Engineer: The target is a tetratricopeptide repeat protein 7B-like from the legume family, and the binder is a nanobody, numbered sequentially along its chain.

Target: MAMTGKLFEAQSLNKEAFISYSISLSIEPDYIPSINSTAKLLIKLGMQSLPLARSFLMNALRLEPTNQDAWFNLGLVSKMEGSLQQAADCFQAAYELALSTPVQKFE

Starting nanobody: EVQLVESGGGLVQPGGSLRLSCAASGGTFRYSLTGWFRQAPGKEREFVAAIFAALDIPAYADSVKGRFTISADNSKNTAYLQMNSLKPEDTAVYYCAKNDIFSPFDWGQGTLVTVSS

A model of the two together, with the target as the first chain:
């Protein structure tokens, strides 16, 4: 189900990918990668879809409050809607989560 | 709760047309997906078409692209499936389905479409 949506994205068929993810989520509604992918598609579709994108991201954060990708994208949605303080808060949450995730680069 | 009222099925000759309707009542959720699935005897239920009317986003199964058109009338909370160039392979029970975001589908009772000479 989620793989079908990603295939449509690769073929630049974002509208069909959205429907495919939506059907998949009717079967497995708590699958966070599909929730995030759907929200990202909605952001790409433009300003009219941002309230729905927000609904998807809020649901992902309800299920996994530590999801950095969801916080970052919620910040993008908030910024695009003109809610600059909320955007800043969301970006800060994403940044703090990035800092708290161990990165095995150097030391 | 959402109740679905389906109509439009019947018997038609190959090459003919039918228009299915699915009217939802009681549903007020701003964002919902409405569509049709079909099940032929001895086969699994398969996706036919769906529309997310709030954003005018339709999608179709490959087997019906170019022949079927899904549309919505938001003022009537109704979705329509225009089925043209019907083939015997389109014979099935067609189920209307509707969900709110993050919910399983609510299903209609199904309407039989028979394409036969």
């Amino acid at each position: 189900m989620a793989m079908t949506g990603k295939l449509f994205e690769a073929q630049s068929l974002n509208k069909e990918a959205f429907i495919s993810y939506s059907i998949s989520l009717s079967i497995e509604p708590d699958y966070i990668p599909s929730i995030n992918s759907t929200a990202k598609l909605l952001i790409k579709l433009g300003m009219q879809s941002l309230p729905l994108a927000r609904s998807f991201l809020m649901n992902a954060l309800r299920l996994e409050p530590t999801n950095q990708d969801a916080w970052f994208n919620l910040g993008l949605v908030s910024k695009m809607e003109g809610s600059l303080q909320q955007a800043a808060d969301c970006f800060q949450a994403a940044y703090e989560l990035a800092l708290s995730t161990p990165v095995q680069k150097f030391e | 709760e959402v109740q679905l009222v389906e109509s439009g099925g019947g018997l038609v000759q190959p090459g003919g047309s039918l228009r299915l309707s699915c009217a939802a009542s009681g549903g007020t959720f701003r964002y919902s997906l409405t569509g049709w699935f079909r099940q032929a005897p001895g086969k699994e239920r398969e996706f036919v078409a769906a529309i997310f009317a709030a954003l005018d986003i339709p999608a179709y199964a490959d087997s019906v692209k170019g022949r079927f058109t899904i549309s919505a009338d938001n003022s009537k909370n109704t979705a329509y499936l225009q089925m043209n160039s019907l083939k015997p392979e389109d014979t099935a029970v067609y189920y209307c389905a509707k969900n709110d975001i993050f919910s399983p589908f609510d299903w209609g009772q199904g309407t039989l479409v028979t394409v036969s000479s």

Where do they meet?

Analyst: On a mostly helical surface, where target F18, I19, I23, L52 and F56 offer hydrophobic side chains to the nanobody's CDR loops and framework. Every structure and outcome here comes from computation, with nothing measured.

Engineer: Trial 1 makes P58->T in CDR2, with I101->L and S103->T in CDR3. What happens?

Analyst: Predicted binding is stronger, and all three carry forward. Position 58 stops grazing target I19, L101 keeps the packing against target L52 and F56, and T103 brushes target P29 as well as S26. Binder A50 and F105 newly reach target I19 and I23, respectively. No single change can take the credit.

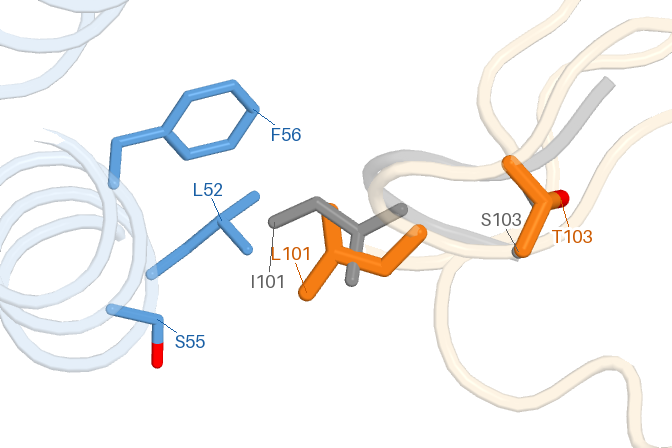
I101->L and S103->T with target L52, S55 and F56; old side chains are gray, new ones orange and target residues blue. Here and below, any dashes link polar atoms that lie close in one sampled model; the text goes by what most predictions agree on, which may be fewer bonds.

Engineer: Trial 2 makes R30->K in CDR1.

Analyst: Predicted affinity rises, making this the best design so far. Neither positively charged side chain touches the target steadily, so the contacts don't explain the gain.

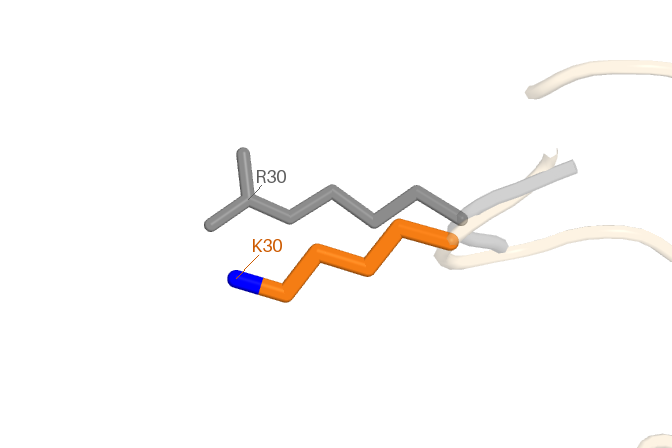
R30->K, with no target residue near enough to draw.

Engineer: What about Y31->R, I57->F and L101->F in trial 3?

Analyst: The modelled interaction gets much weaker, so they are dropped. Y31 and L101 share target L52, while I57 lies against target K15, F18 and I19. Charge or extra bulk may disrupt that packing, but the variant has no reliable pose to inspect.

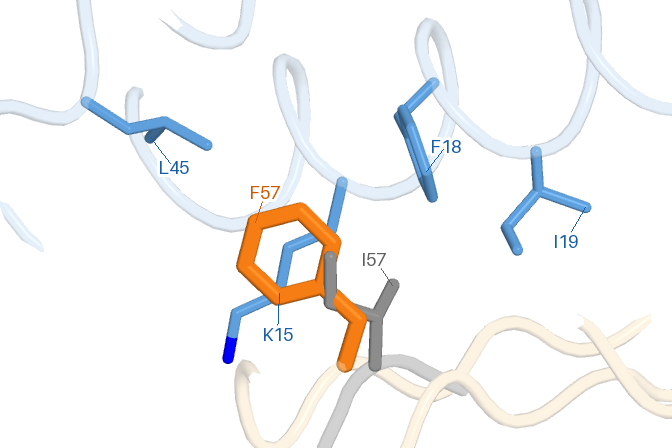
I57->F with target K15, F18, I19 and L45.

Engineer: Trial 4 combines F52->L, T58->E and T103->A.

Analyst: Predicted affinity falls sharply, leaving the placement uncertain. Binder F52, in CDR2, bridges target F18 and L52, whereas the threonines make little contact. Losing the ring is a plausible cause, though it isn't isolated.

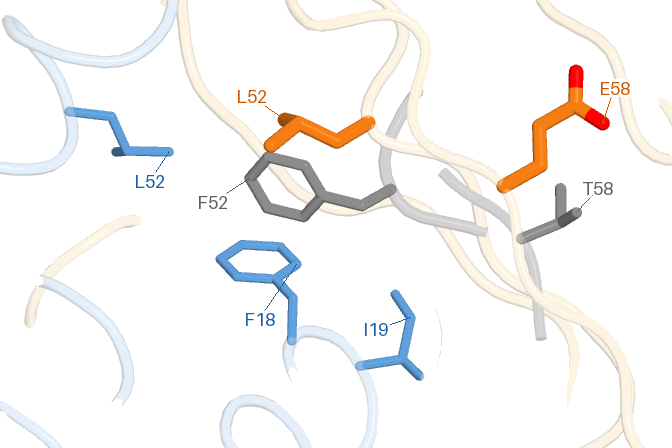
F52->L and T58->E with target F18, I19 and L52.

Engineer: And F102->Y alone, in trial 5?

Analyst: It is expected to hurt, so F102 stays, resting against target S55, F56 and N59. Tyrosine adds hydrogen bonds to target S55 and the backbone of S55 and F56, and binder F37 and A59 gain packing. However, binder N99 loses its hydrogen bond to target S26, suggesting that accommodating the hydroxyl shifts CDR3.

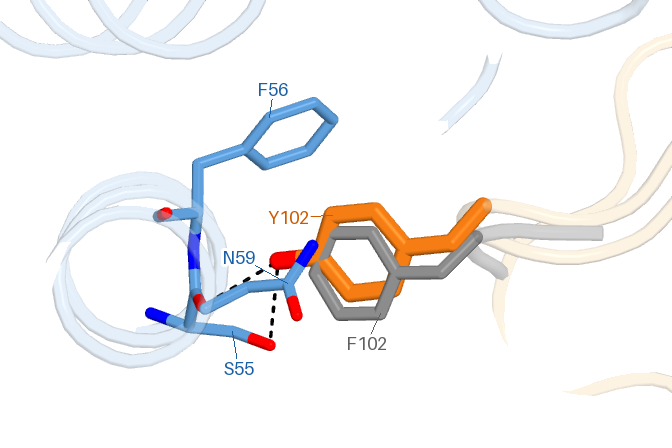
F102->Y with target S55, F56 and N59.

Engineer: Trial 6 tries L55->S, F102->Y and P104->H.

Analyst: Predicted binding is far weaker, with no dependable pose. Binder L55 normally meets target S49, and P104 meets target P29. Shortening the leucine and replacing the rigid proline may compound the tyrosine's cost.

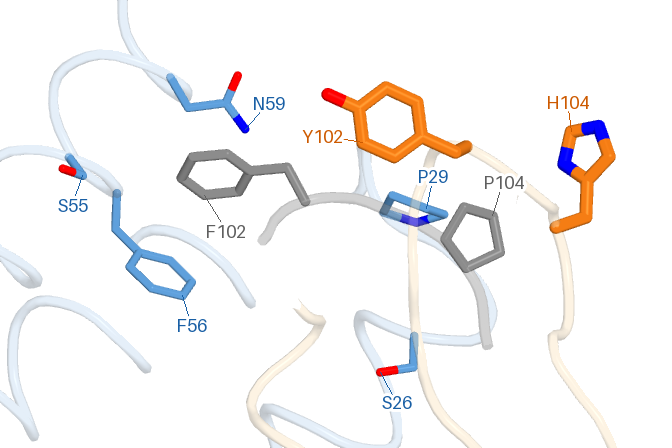
F102->Y and P104->H laid onto the earlier pose, with target S26, P29, S55, F56 and N59.

Engineer: How do L33->H, I57->F and F102->K fare in trial 7?

Analyst: They are expected to hurt badly, and the new contacts are unclear. Binder L33 covers target S22 and I23, and F102 leans on target F56. Polar histidine and charged lysine may suit those surfaces poorly, while F57 could crowd its neighbors.

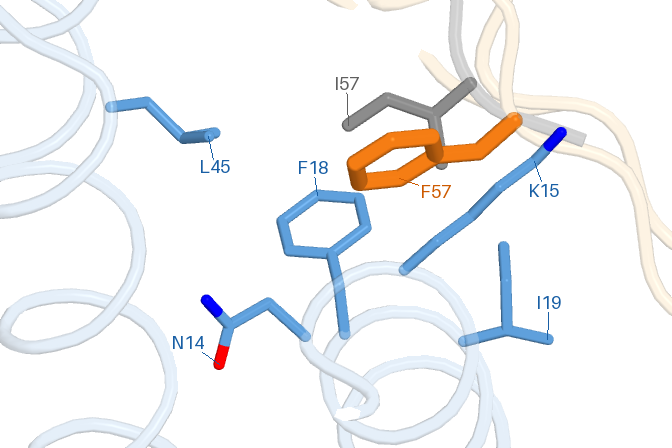
I57->F with target K15, F18, I19 and L45.

Engineer: Trial 8 pairs L55->M with N99->L.

Analyst: The modelled interaction gets far weaker, without a clear arrangement. Leucine's side chain cannot reproduce N99's hydrogen bond to target S26, though flexible methionine beside target S49 could also contribute.

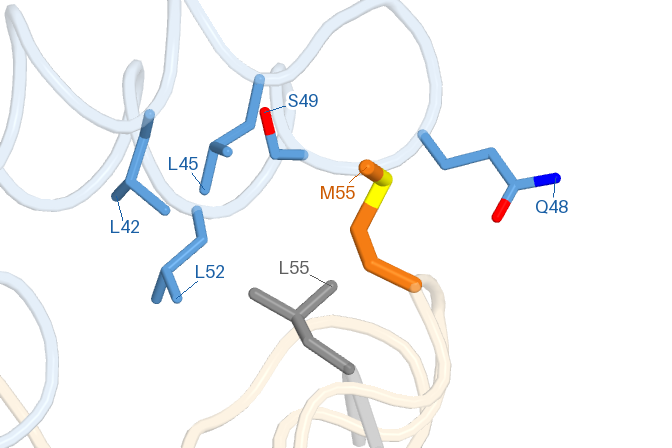
L55->M with target L42, L45, Q48, S49 and L52.

Engineer: Trial 9 makes A59->G, L101->A and T103->A.

Analyst: Predicted affinity falls steeply, and the nanobody can't be placed reliably. All three side chains shrink, probably taking away A59's packing on target I19 and L101's on target L52 and F56.

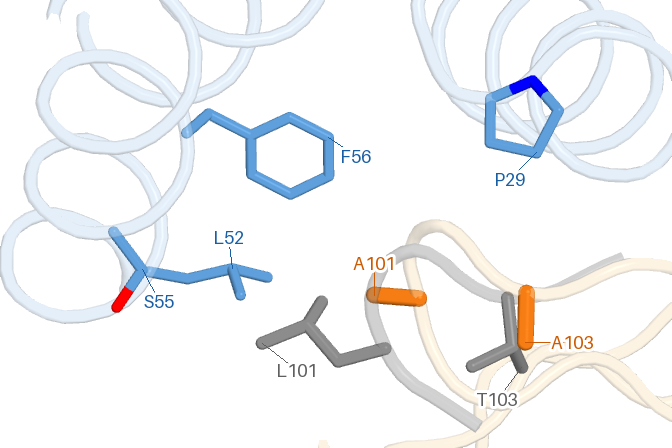
L101->A and T103->A laid onto the earlier pose, with target P29, L52, S55 and F56.

Engineer: What does L101->P do in trial 10?

Analyst: Predicted binding is much weaker from this change alone, with no trustworthy pose. Proline restricts the backbone and lacks leucine's reach, so it may both distort CDR3 and uncover target L52 and F56.

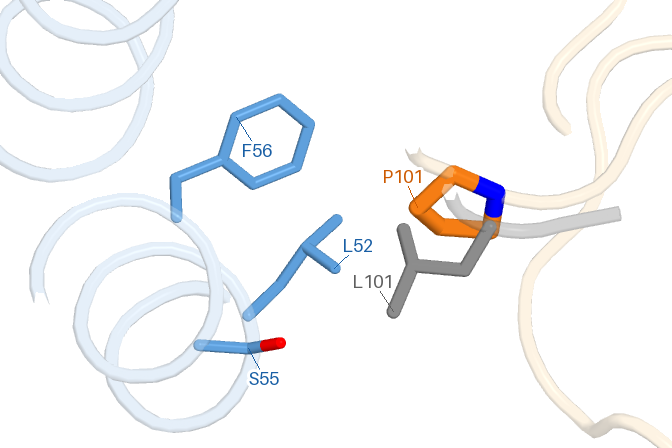
L101->P with target L52, S55 and F56.

Engineer: Trial 11 combines F52->L and F105->N.

Analyst: The pair is expected to hurt greatly, leaving the geometry unresolved. Binder F105 lies against target I23 and S26 and shares a backbone hydrogen bond with S26. Asparagine could keep that bond, but removing both aromatic rings probably sacrifices considerable packing.

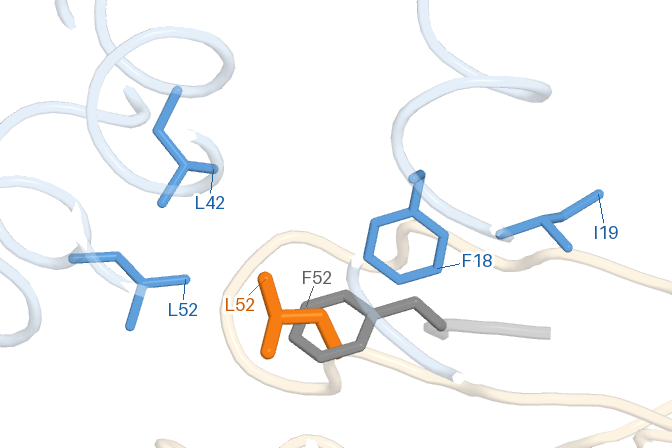
F52->L with target F18, I19, L42 and L52.

Engineer: And L33->Y with L101->V, in trial 12?

Analyst: Predicted affinity falls a long way. Tyrosine may be too large against target S22 and I23, or valine too short for target L52 and F56. Without a credible pose, both remain guesses.

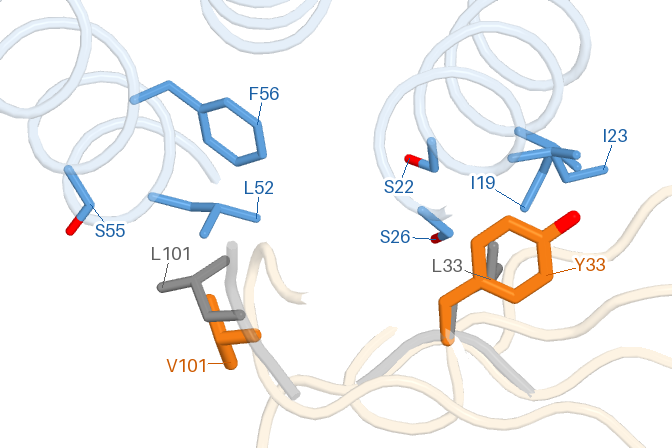
L33->Y and L101->V laid onto the earlier pose, with target S22, I23, L52 and F56.

Engineer: Trial 13 changes CDR3 neighbors, P104->A and F105->Y.

Analyst: The modelled interaction gets much weaker, and its shape is uncertain. Alanine may loosen the loop beside target P29, while tyrosine could bring a hydroxyl against nonpolar target I23.

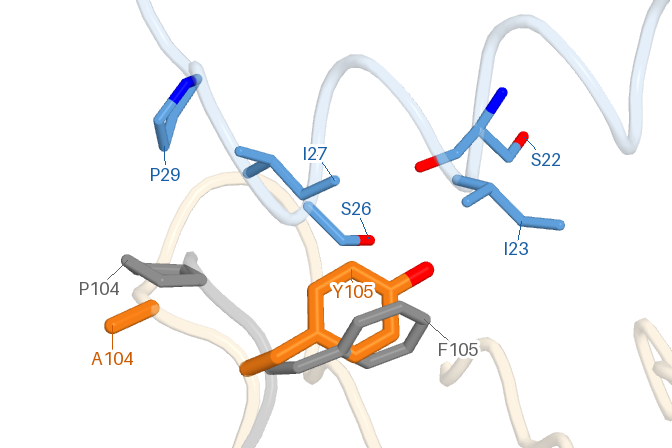
P104->A and F105->Y laid onto the earlier pose, with target I23, S26, I27 and P29.

Engineer: What about Y31->M and P104->Y in trial 14?

Analyst: Predicted binding is far weaker, with no reliable new contacts. The binder loses an aromatic ring against target L52 and gains a bulky one where proline meets target P29. Either could be responsible.

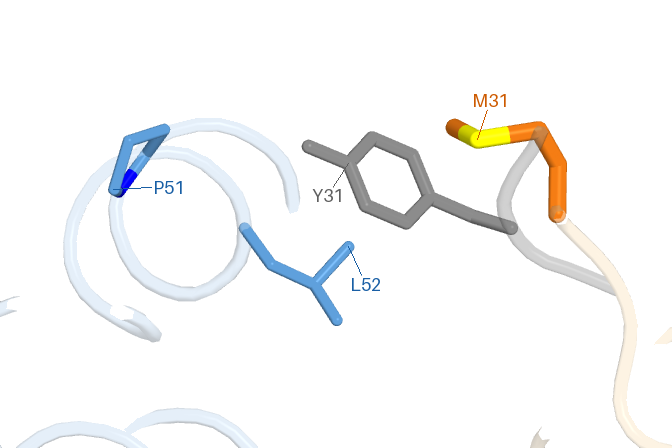
Y31->M laid onto the earlier pose, with target P51 and L52.

Engineer: Trial 15 is T103->G alone.

Analyst: Predicted affinity falls, so T103 stays. Either residue only grazes target S26, but with glycine, binder L33 loses target I23, N99 its bond to target S26, and P104 its packing on target P29. Threonine may support the loop's shape better than flexible glycine.

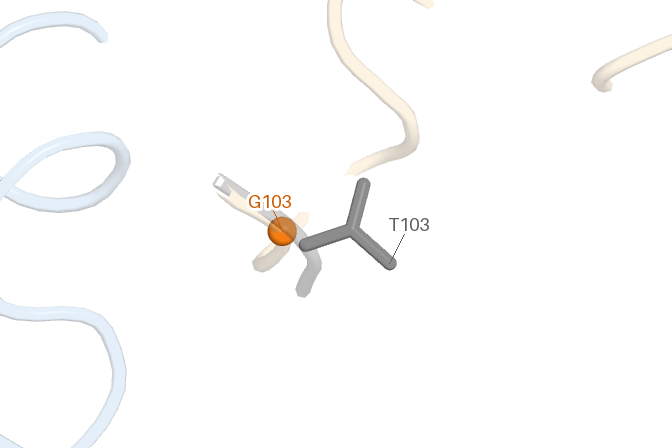
T103->G, with no target residue near enough to draw.

Engineer: Trial 16 brings L55->V, I57->G and F105->L.

Analyst: Together they are expected to hurt severely, and no convincing pose emerges. Each trims a contacting side chain, with glycine removing the one that spans target K15, F18 and I19. Lost packing is a likely explanation.

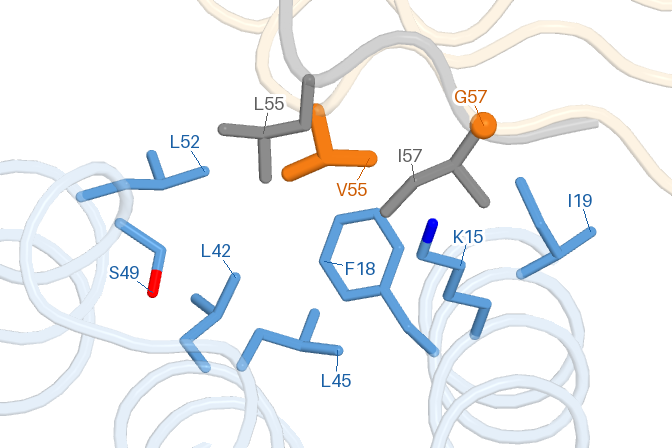
L55->V and I57->G laid onto the earlier pose, with target K15, F18, I19 and S49.

Engineer: Trial 17 tries Y31->W, N99->T and F105->S.

Analyst: The modelled interaction gets far weaker, with the placement in doubt. Binder N99 and F105 both engage target S26, which shorter side chains may struggle to reach. Tryptophan might also crowd target L52.

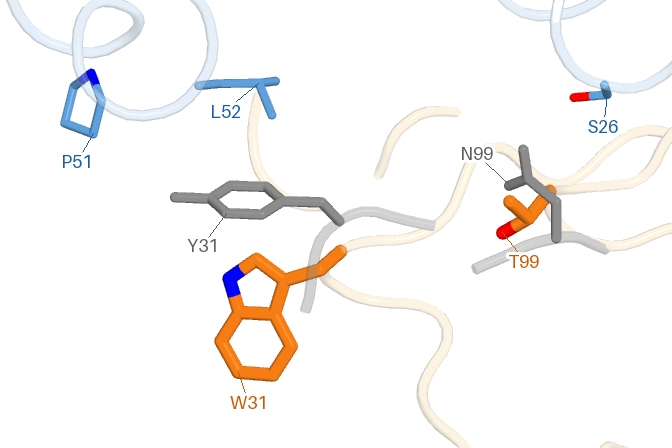
Y31->W and N99->T laid onto the earlier pose, with target S26, P51 and L52.

Engineer: How do L101->I and P104->R fare in trial 18?

Analyst: Predicted binding is stronger than for the best design so far, and both are kept. The restored isoleucine covers target L52 and F56 just as leucine does. R104 preserves the contact with target P29 and adds a hydrogen bond to the backbone of target I27. Arginine's reach and hydrogen-bond donors may explain the gain, but its effect isn't isolated.

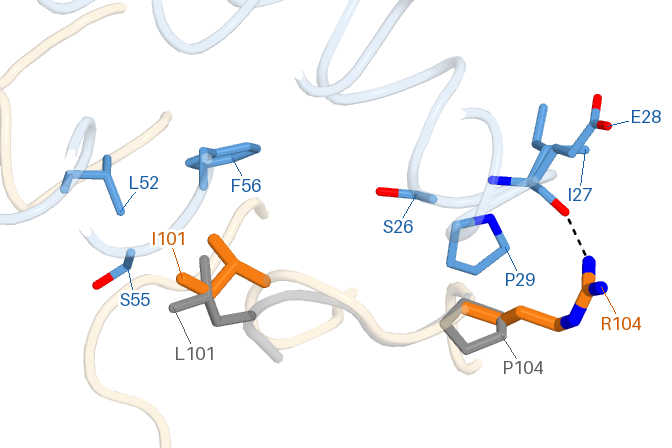
L101->I and P104->R with target I27, P29, L52 and F56.

Engineer: Which design is best overall?

Analyst: The one from trial 18, carrying R30->K, P58->T, S103->T and P104->R. Its predicted binding is far stronger than the starting design's, with moderate confidence in the interface.

Final nanobody: EVQLVESGGGLVQPGGSLRLSCAASGGTFKYSLTGWFRQAPGKEREFVAAIFAALDITAYADSVKGRFTISADNSKNTAYLQMNSLKPEDTAVYYCAKNDIFTRFDWGQGTLVTVSS

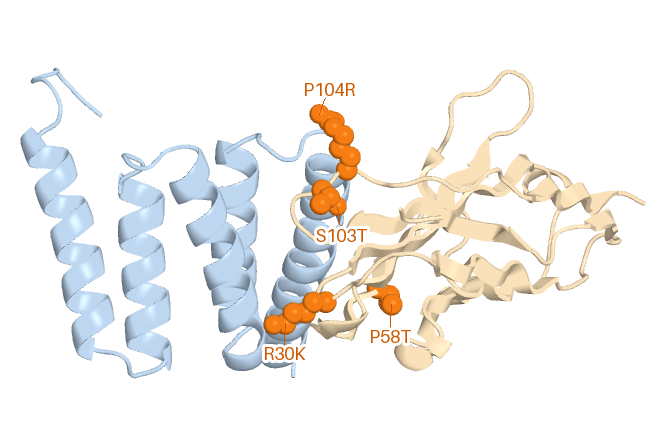
The final complex, with the target pale blue, the binder pale orange and side chains that differ from the start as orange spheres.

Engineer: So what does this target want from a binder?

Analyst: The predictions favor closely fitted hydrophobic side chains. Binder Y31, F52 and isoleucine or leucine at 101 surround target L52, while F102 meets target F56. Binder I57 and A59 cover target I19, and L33, F47 and F105 cover target I23. Alongside that packing, they favor hydrogen-bonding side chains at 99 and 104, facing target S26 and the I27 backbone.

The clearest things to avoid are proline at binder position 101, tyrosine at 102 and glycine at 103, each expected to hurt alone. Combinations that shrink, enlarge or add polarity to the hydrophobic contacts also fare poorly in the predictions, though each change's share remains uncertain.